The target was a helix-turn-helix domain-containing protein.

Target sequence: MSTSTPASLPRPREAGDATRLLLTVEQAARRLSVGRTTMFKLIKSGDVDSVRIGHARRVPAEALTAYINRLARNAA

Starting minibinder sequence: SAEEAIQLLDDFLNEVKNNREKYAGARSILKEAIKDLKKVIKAGGTIEELKAIARKTFKKLKKTGNLAAQAYFVLTFMKVQKVLRAQ

Predicted structure:
Amino acid sequence: MSTSTPASLPRPREAGDATRLLLTVEQAARRLSVGRTTMFKLIKSGDVDSVRIGHARRVPAEALTAYINRLARNAA
Amino acid sequence: SAEEAIQLLDDFLNEVKNNREKYAGARSILKEAIKDLKKVIKAGGTIEELKAIARKTFKKLKKTGNLAAQAYFVLTFMKVQKVLRAQ
């Protein structure tokens, strides 16, 4: 949580090294080329996993990959 | 209908052409897949022939790491199947 603190020192997160890449809902929607409302529907239905970190909802990048892989498996 | 499926694929081609940055690294893969899918549809080919193209295409797209390309392709292909089956 507590991701709202402005950093006077380097933050240990989201650098994309050993840490999970956590996206905002808007960022996740852009990556899937869907609207924000559609992304919320996917999260609400459980089709795309999300986590809460404090008061923020974040979408792990791997949740998007998992969703896409399930869609591809079911379609093809 | 086949006409609807072709329109969906043409719309996707325009999206790829008009959004070079978004589909970076995947543009040629997407264009080739669209061309192949349209050819099979116009020839009256089967859903299974289309799925074979889609499977090959998705494997190539995964290697690019371009998630938008992967998502848009799969979602478009699902729509194509739907409109072909609706008749």

All structures and binding outcomes described here were predicted by computation, and none was measured.

## Variant 1: Tyr72His

Replacing Tyr72 with histidine, in helix 4 of the binder, made predicted binding stronger. The tyrosine had simply rested against Ser33 in a target loop. Histidine kept that contact and added hydrogen bonds to the backbone of target Leu32 and Ser33, probably because its smaller ring placed its nitrogens within reach of the main chain. Tyr72His was carried forward.

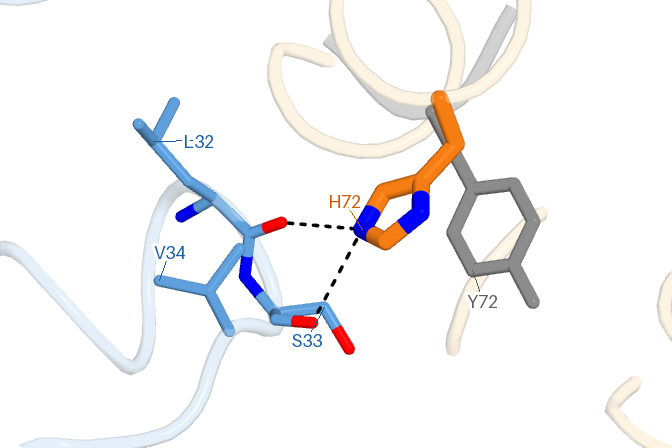
Tyr72His is shown with the old side chain in gray, the new one in orange, and target Leu32, Ser33 and Val34 in blue. Throughout, dashed lines are the polar contacts of just the one model drawn; the discussion ignores those that don't recur across predictions.

## Variant 2: Phe58Tyr

Phe58Tyr, in binder helix 3, gave a poorer predicted binder than the best design so far. Both rings lay against target Ile68 and Ala72, and tyrosine also hydrogen-bonded to the side chain and backbone of target Asn69. A hydroxyl gives up water when it enters an interface, and the new bonds may not have repaid that cost. Phe58 stayed.

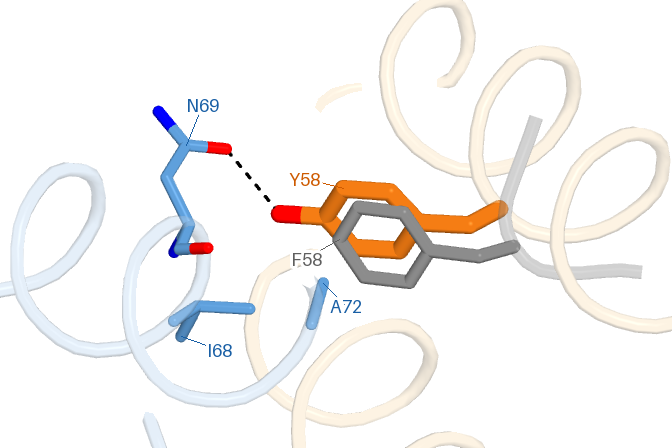
Phe58Tyr is shown beside target Ile68, Asn69 and Ala72.

## Variant 3: Ser28Ala

With Ser28Ala, in binder helix 2, predicted affinity was essentially unchanged. Neither serine nor alanine made a lasting contact with the target, so losing the hydroxyl presumably mattered little to the interface. The replacement was not kept.

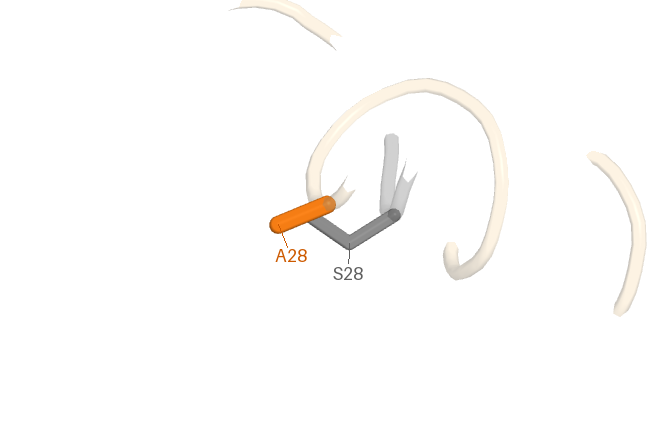
Ser28Ala is shown with no target residue near enough to draw.

## Variant 4: Leu67His

Leu67His, in binder helix 4, was expected to reduce affinity sharply. Leucine had nestled against the hydrophobic side chains of target Leu64 and Ile68. The variant could not be placed reliably on the target, so the histidine's contacts were unknown. A polar ring may have been a poor match for this aliphatic patch, and Leu67 was retained.

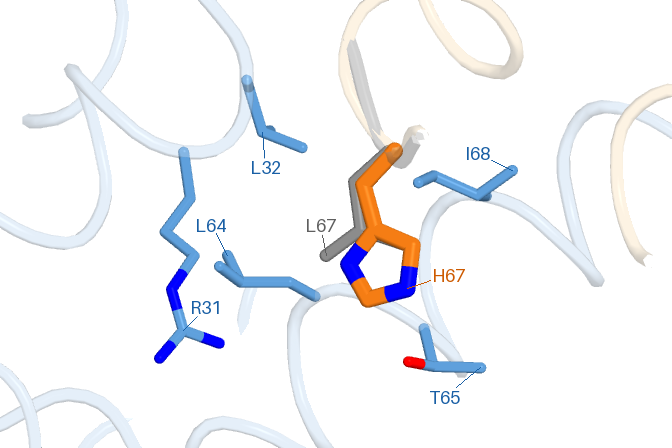
Leu67His is overlaid on the earlier design's pose, with target Arg31, Leu32, Leu64, Thr65 and Ile68.

## Variant 5: Ala54Phe

Predicted affinity rose with Ala54Phe, in binder helix 3. Alanine had made no consistent contact, whereas phenylalanine reached Ala72, Ala75 and Ala76 at the target's C-terminal end. Such small side chains leave a shallow nonpolar surface, and covering it with a ring was the likely benefit.

Nearby, binder Lys51 gained a hydrogen bond to the backbone of target Ala76 as binder Arg55 lost its own, and binder Met78 lost contact with target Ala75. Ala54Phe joined Tyr72His in the best design so far.

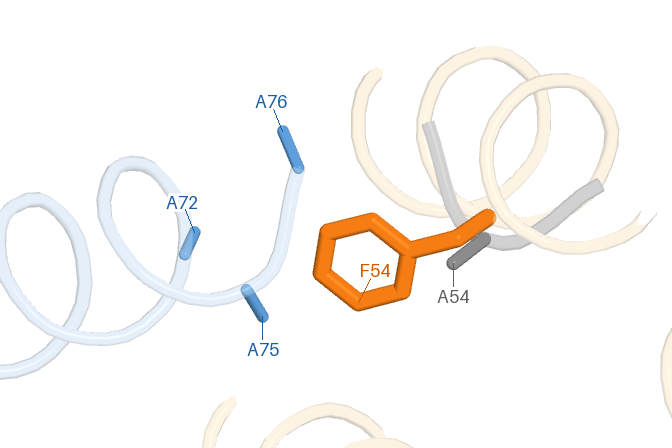
Ala54Phe is shown with target Ala72, Ala75 and Ala76.

## Variant 6: Phe54Gly

Phe54Gly, at the same binder position, made predicted binding weaker. The ring's contacts with target Ala72, Ala75 and Ala76 disappeared, and a new contact between binder Phe77 and target Ala75 apparently did not compensate. Glycine also tends to destabilize helices, which may have added to the loss. Phe54 remained.

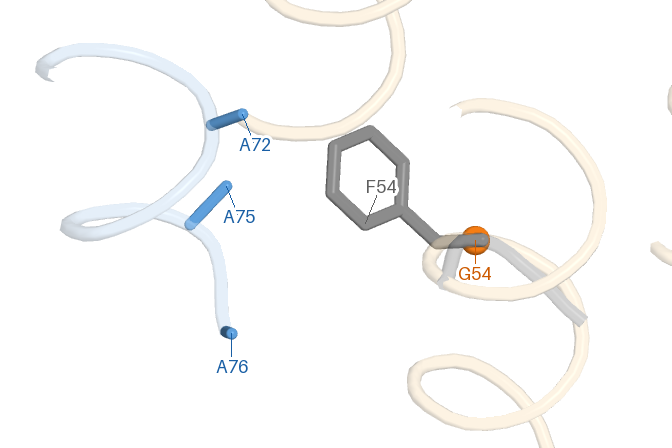
Phe54Gly is shown facing target Ala72, Ala75 and Ala76.

## Variant 7: Leu67Glu

The Leu67Glu variant was expected to be a weaker binder than the best design so far. From helix 4, glutamate still touched target Ile68, lay against target Arg31 in a salt bridge, and hydrogen-bonded to target Thr65. However, leucine's contact with target Leu64 was gone. The polar gains probably could not offset lost hydrophobic packing and the cost of partly burying a charge, and the replacement was dropped.

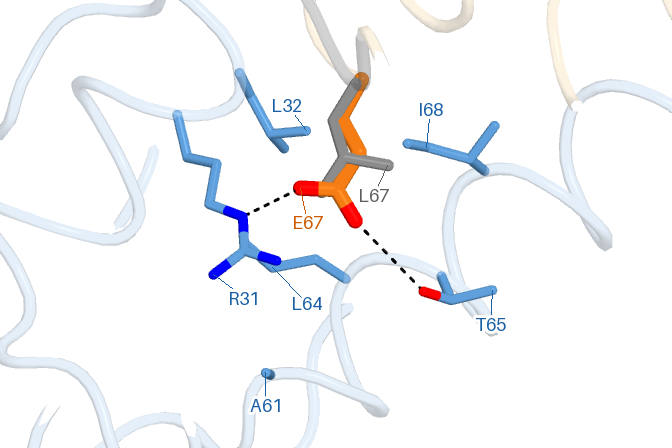
Leu67Glu is shown among target Arg31, Leu32, Ala61, Leu64, Thr65 and Ile68.

## Variant 8: Leu67Phe

Predicted affinity fell steeply with Leu67Phe in the binder. The ring leaned on target Arg31 and Ile68, where leucine had met Leu64 and Ile68, and binder Phe77 picked up a contact with target Ala75.

Hydrophobicity alone therefore seemed insufficient here. Together with the histidine and glutamate results, this suggested that the site favored leucine's branched aliphatic shape and its reach to target Leu64. Leu67 stayed.

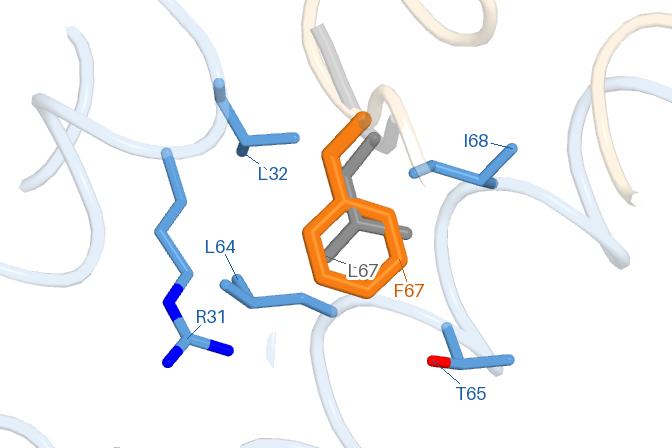
Leu67Phe is shown with target Arg31, Leu32, Leu64, Thr65 and Ile68.

## Variant 9: Lys51Glu

Lys51Glu, a charge reversal in binder helix 3, produced a much poorer predicted binder. Lysine had lain against target Ala76 and hydrogen-bonded to its backbone. No dependable bound arrangement emerged for the variant, leaving the explanation tentative. Because Ala76 ended the target chain as modelled, a terminal carboxylate could have attracted lysine and repelled glutamate. Lys51 was kept.

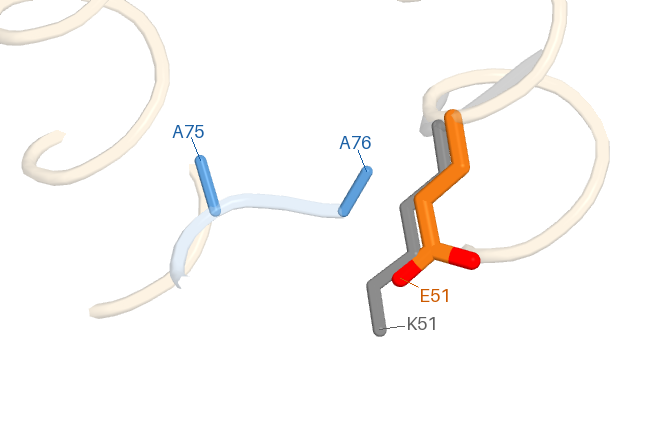
Lys51Glu is shown near target Ala75 and Ala76.

## Variant 10: Phe54Trp

With Phe54Trp in binder helix 3, predicted binding was far weaker. Tryptophan touched target Ala72, Ala75 and Ala76, just as phenylalanine had. Binder Met78 gained a contact with target Ala75, while binder Arg55 lost contact with target Ala76. These modest shifts did not explain so large a drop, although the bulkier indole may have fitted awkwardly between the helices. The replacement was discarded.

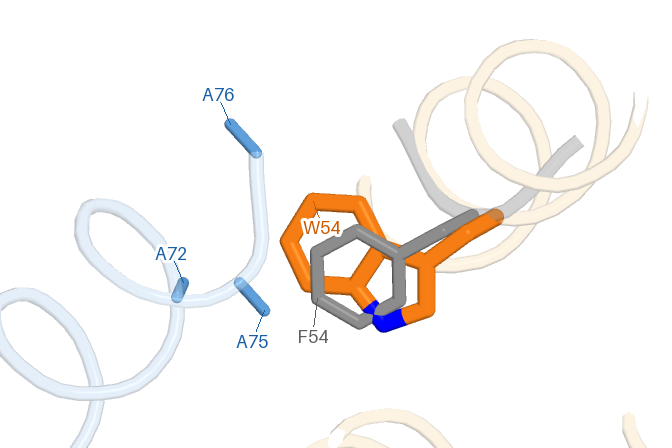
Phe54Trp is shown alongside target Ala72, Ala75 and Ala76.

## Variant 11: Ala68Pro

Ala68Pro, in binder helix 4, was expected to reduce affinity. The alanine's backbone had hydrogen-bonded to the backbone of target Arg31, whereas proline only grazed that residue. Proline has no amide hydrogen to donate, which plausibly accounted for the missing bond. Binder Gln70 also lost contact with target Ile68, though binder Phe77 gained contact with target Ala75. The binder kept Ala68.

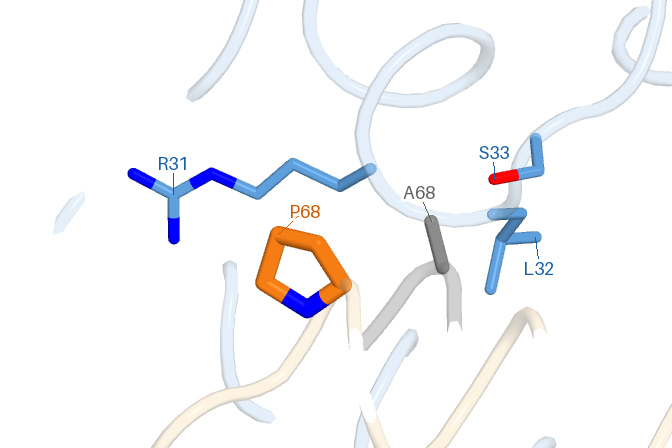
Ala68Pro is shown next to target Arg31, Leu32 and Ser33.

## Variant 12: Gln70Lys

Predicted affinity fell with Gln70Lys, also in binder helix 4. Glutamine had sat against target Ile68, but lysine made only glancing contact with target Thr65, Ile68 and Asn69. The main-chain hydrogen bond between binder Ala68 and target Arg31 was lost as well, suggesting that this stretch of helix was less well seated. Gln70 was retained.

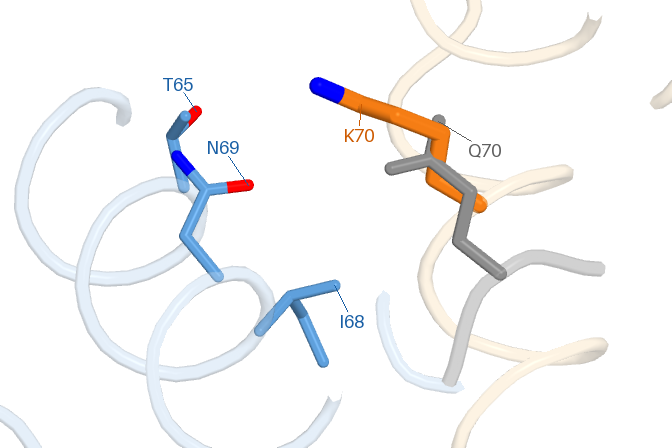
Gln70Lys is shown with target Thr65, Ile68 and Asn69.

## Variant 13: Ala71Leu

Ala71Leu, in binder helix 4, was expected to enhance affinity greatly. In the best design so far, alanine had touched only target Ile68, while leucine spanned target Leu32 and Ile68. The longer branched side chain probably filled space that a methyl group had left open between these hydrophobic residues. Ala71Leu was carried forward with Tyr72His and Ala54Phe.

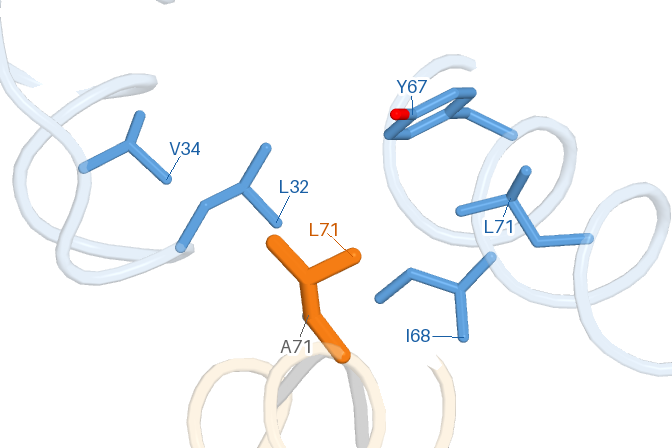
Binder Ala71Leu is shown with target Leu32, Val34, Tyr67, Ile68 and Leu71.

## Variant 14: Phe54Leu

Phe54Leu left predicted binding about the same as that of the best design so far. From binder helix 3, leucine still covered target Ala75 and Ala76, though it no longer reached target Ala72. The position thus appeared to need moderate hydrophobic bulk more than an aromatic ring, with alanine and glycine too small and tryptophan too large. Phe54 stayed in place.

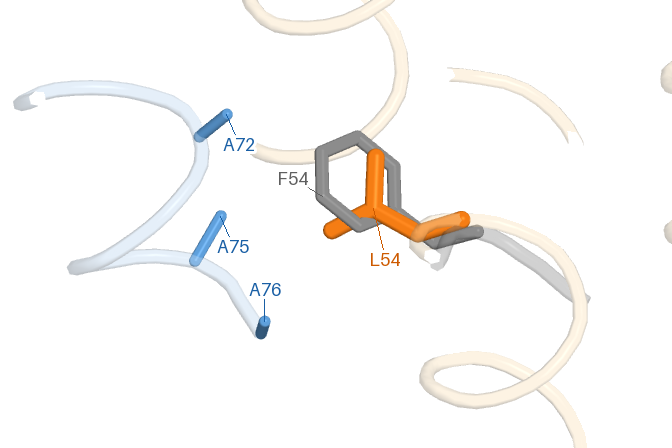
Phe54Leu is shown beside target Ala72, Ala75 and Ala76.

## Variant 15: Leu71Gln

The variant carrying Leu71Gln in helix 4 was expected to be a much weaker binder. Glutamine touched target Leu32 and hydrogen-bonded to its backbone, but gave up leucine's contact with target Ile68. Next door, binder His72 lost its hydrogen bonds to the backbone of target Leu32 and Ser33, along with its packing against Ser33.

The amide seemed both to suit the hydrophobic site poorly and to disturb the histidine, perhaps by competing for the same backbone. The binder kept Leu71.

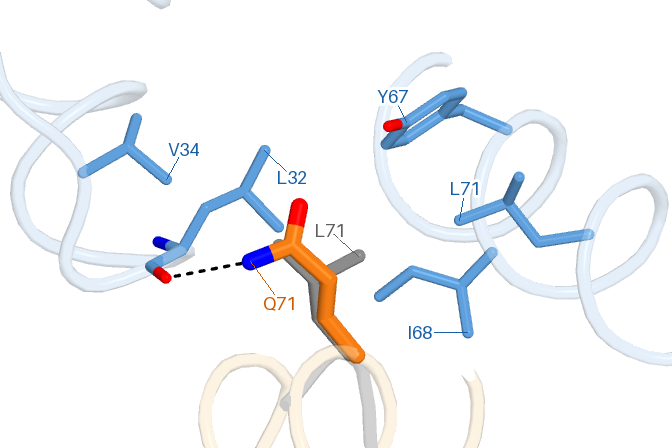
Binder Leu71Gln is shown among target Leu32, Val34, Tyr67, Ile68 and Leu71.

## Variant 16: Lys59Glu

Predicted affinity held about level with Lys59Glu, in binder helix 3. Neither residue engaged the target in any sustained way. The contrast with Lys51Glu suggested that the earlier loss arose from local interactions more than from the binder's overall charge. The replacement was not adopted.

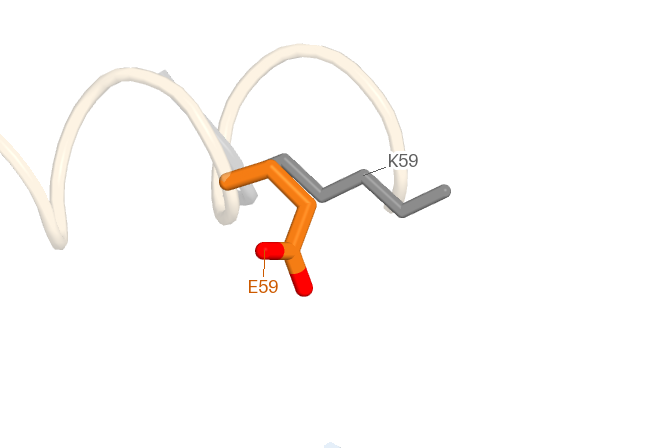
Lys59Glu is shown without target residues, as none lay close enough to draw.

## Variant 17: Arg55Lys

Arg55Lys, in binder helix 3, made no appreciable difference to predicted binding. Lysine rested against target Ala76 as arginine had, so either long, positively charged side chain appeared able to serve. Arg55 was left as it was.

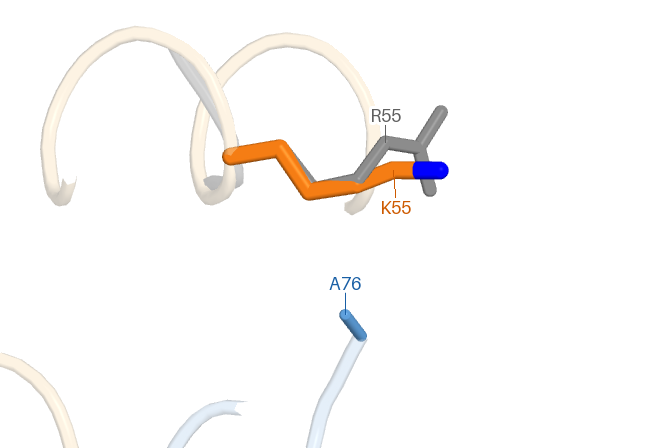
Arg55Lys is shown next to target Ala76.

## The final design and what the predictions favored

The best design overall combined Ala54Phe, Ala71Leu and Tyr72His. Its predicted binding was far stronger than that of the starting design, and its interface was modelled with confidence.

Final sequence: SAEEAIQLLDDFLNEVKNNREKYAGARSILKEAIKDLKKVIKAGGTIEELKAIFRKTFKKLKKTGNLAAQLHFVLTFMKVQKVLRAQ

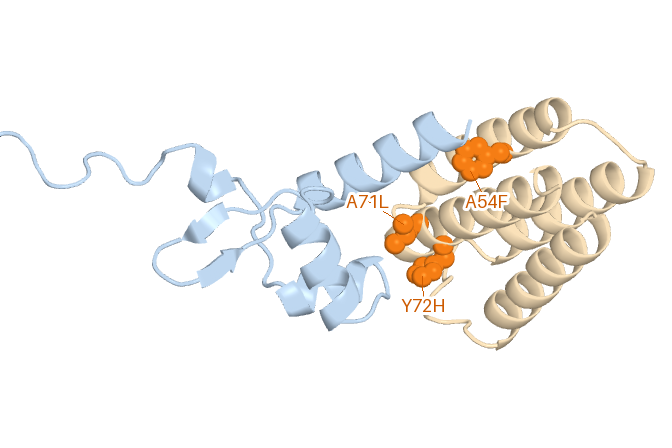
The whole final complex is shown with the target in pale blue, the binder in pale orange, and the side chains that differ from the start as orange spheres.

The predictions favored a closely fitted hydrophobic center on binder helices 3 and 4. Leucine was the best residue tried at binder position 67, against target Leu64 and Ile68, and at position 71, against target Leu32 and Ile68. Phenylalanine or leucine at position 54 suited the target's C-terminal alanines. Binder Phe58 covered target Ile68 and Ala72, while binder Val74, Phe77 and Met78 extended the nonpolar face but were never varied.

Around that center, the favored design made hydrogen bonds mainly to the target's backbone. This called for histidine at binder position 72 and an available backbone amide at position 68. Glutamine was preferred to lysine at position 70, and lysine to glutamate at position 51, while position 55 accepted arginine or lysine. Binder Lys22 and Gln81 bonded to target Ser33 and the backbone of target Ala75, respectively, though their importance went untested.

The binder replacements to avoid, according to the predictions, were polar side chains at 67 or 71 and tyrosine at 58, even where they added hydrogen bonds or a salt bridge. The same went for a ring at 67, a very small or very large residue at 54, proline at 68, and a negative charge at 51 facing the target's C-terminus.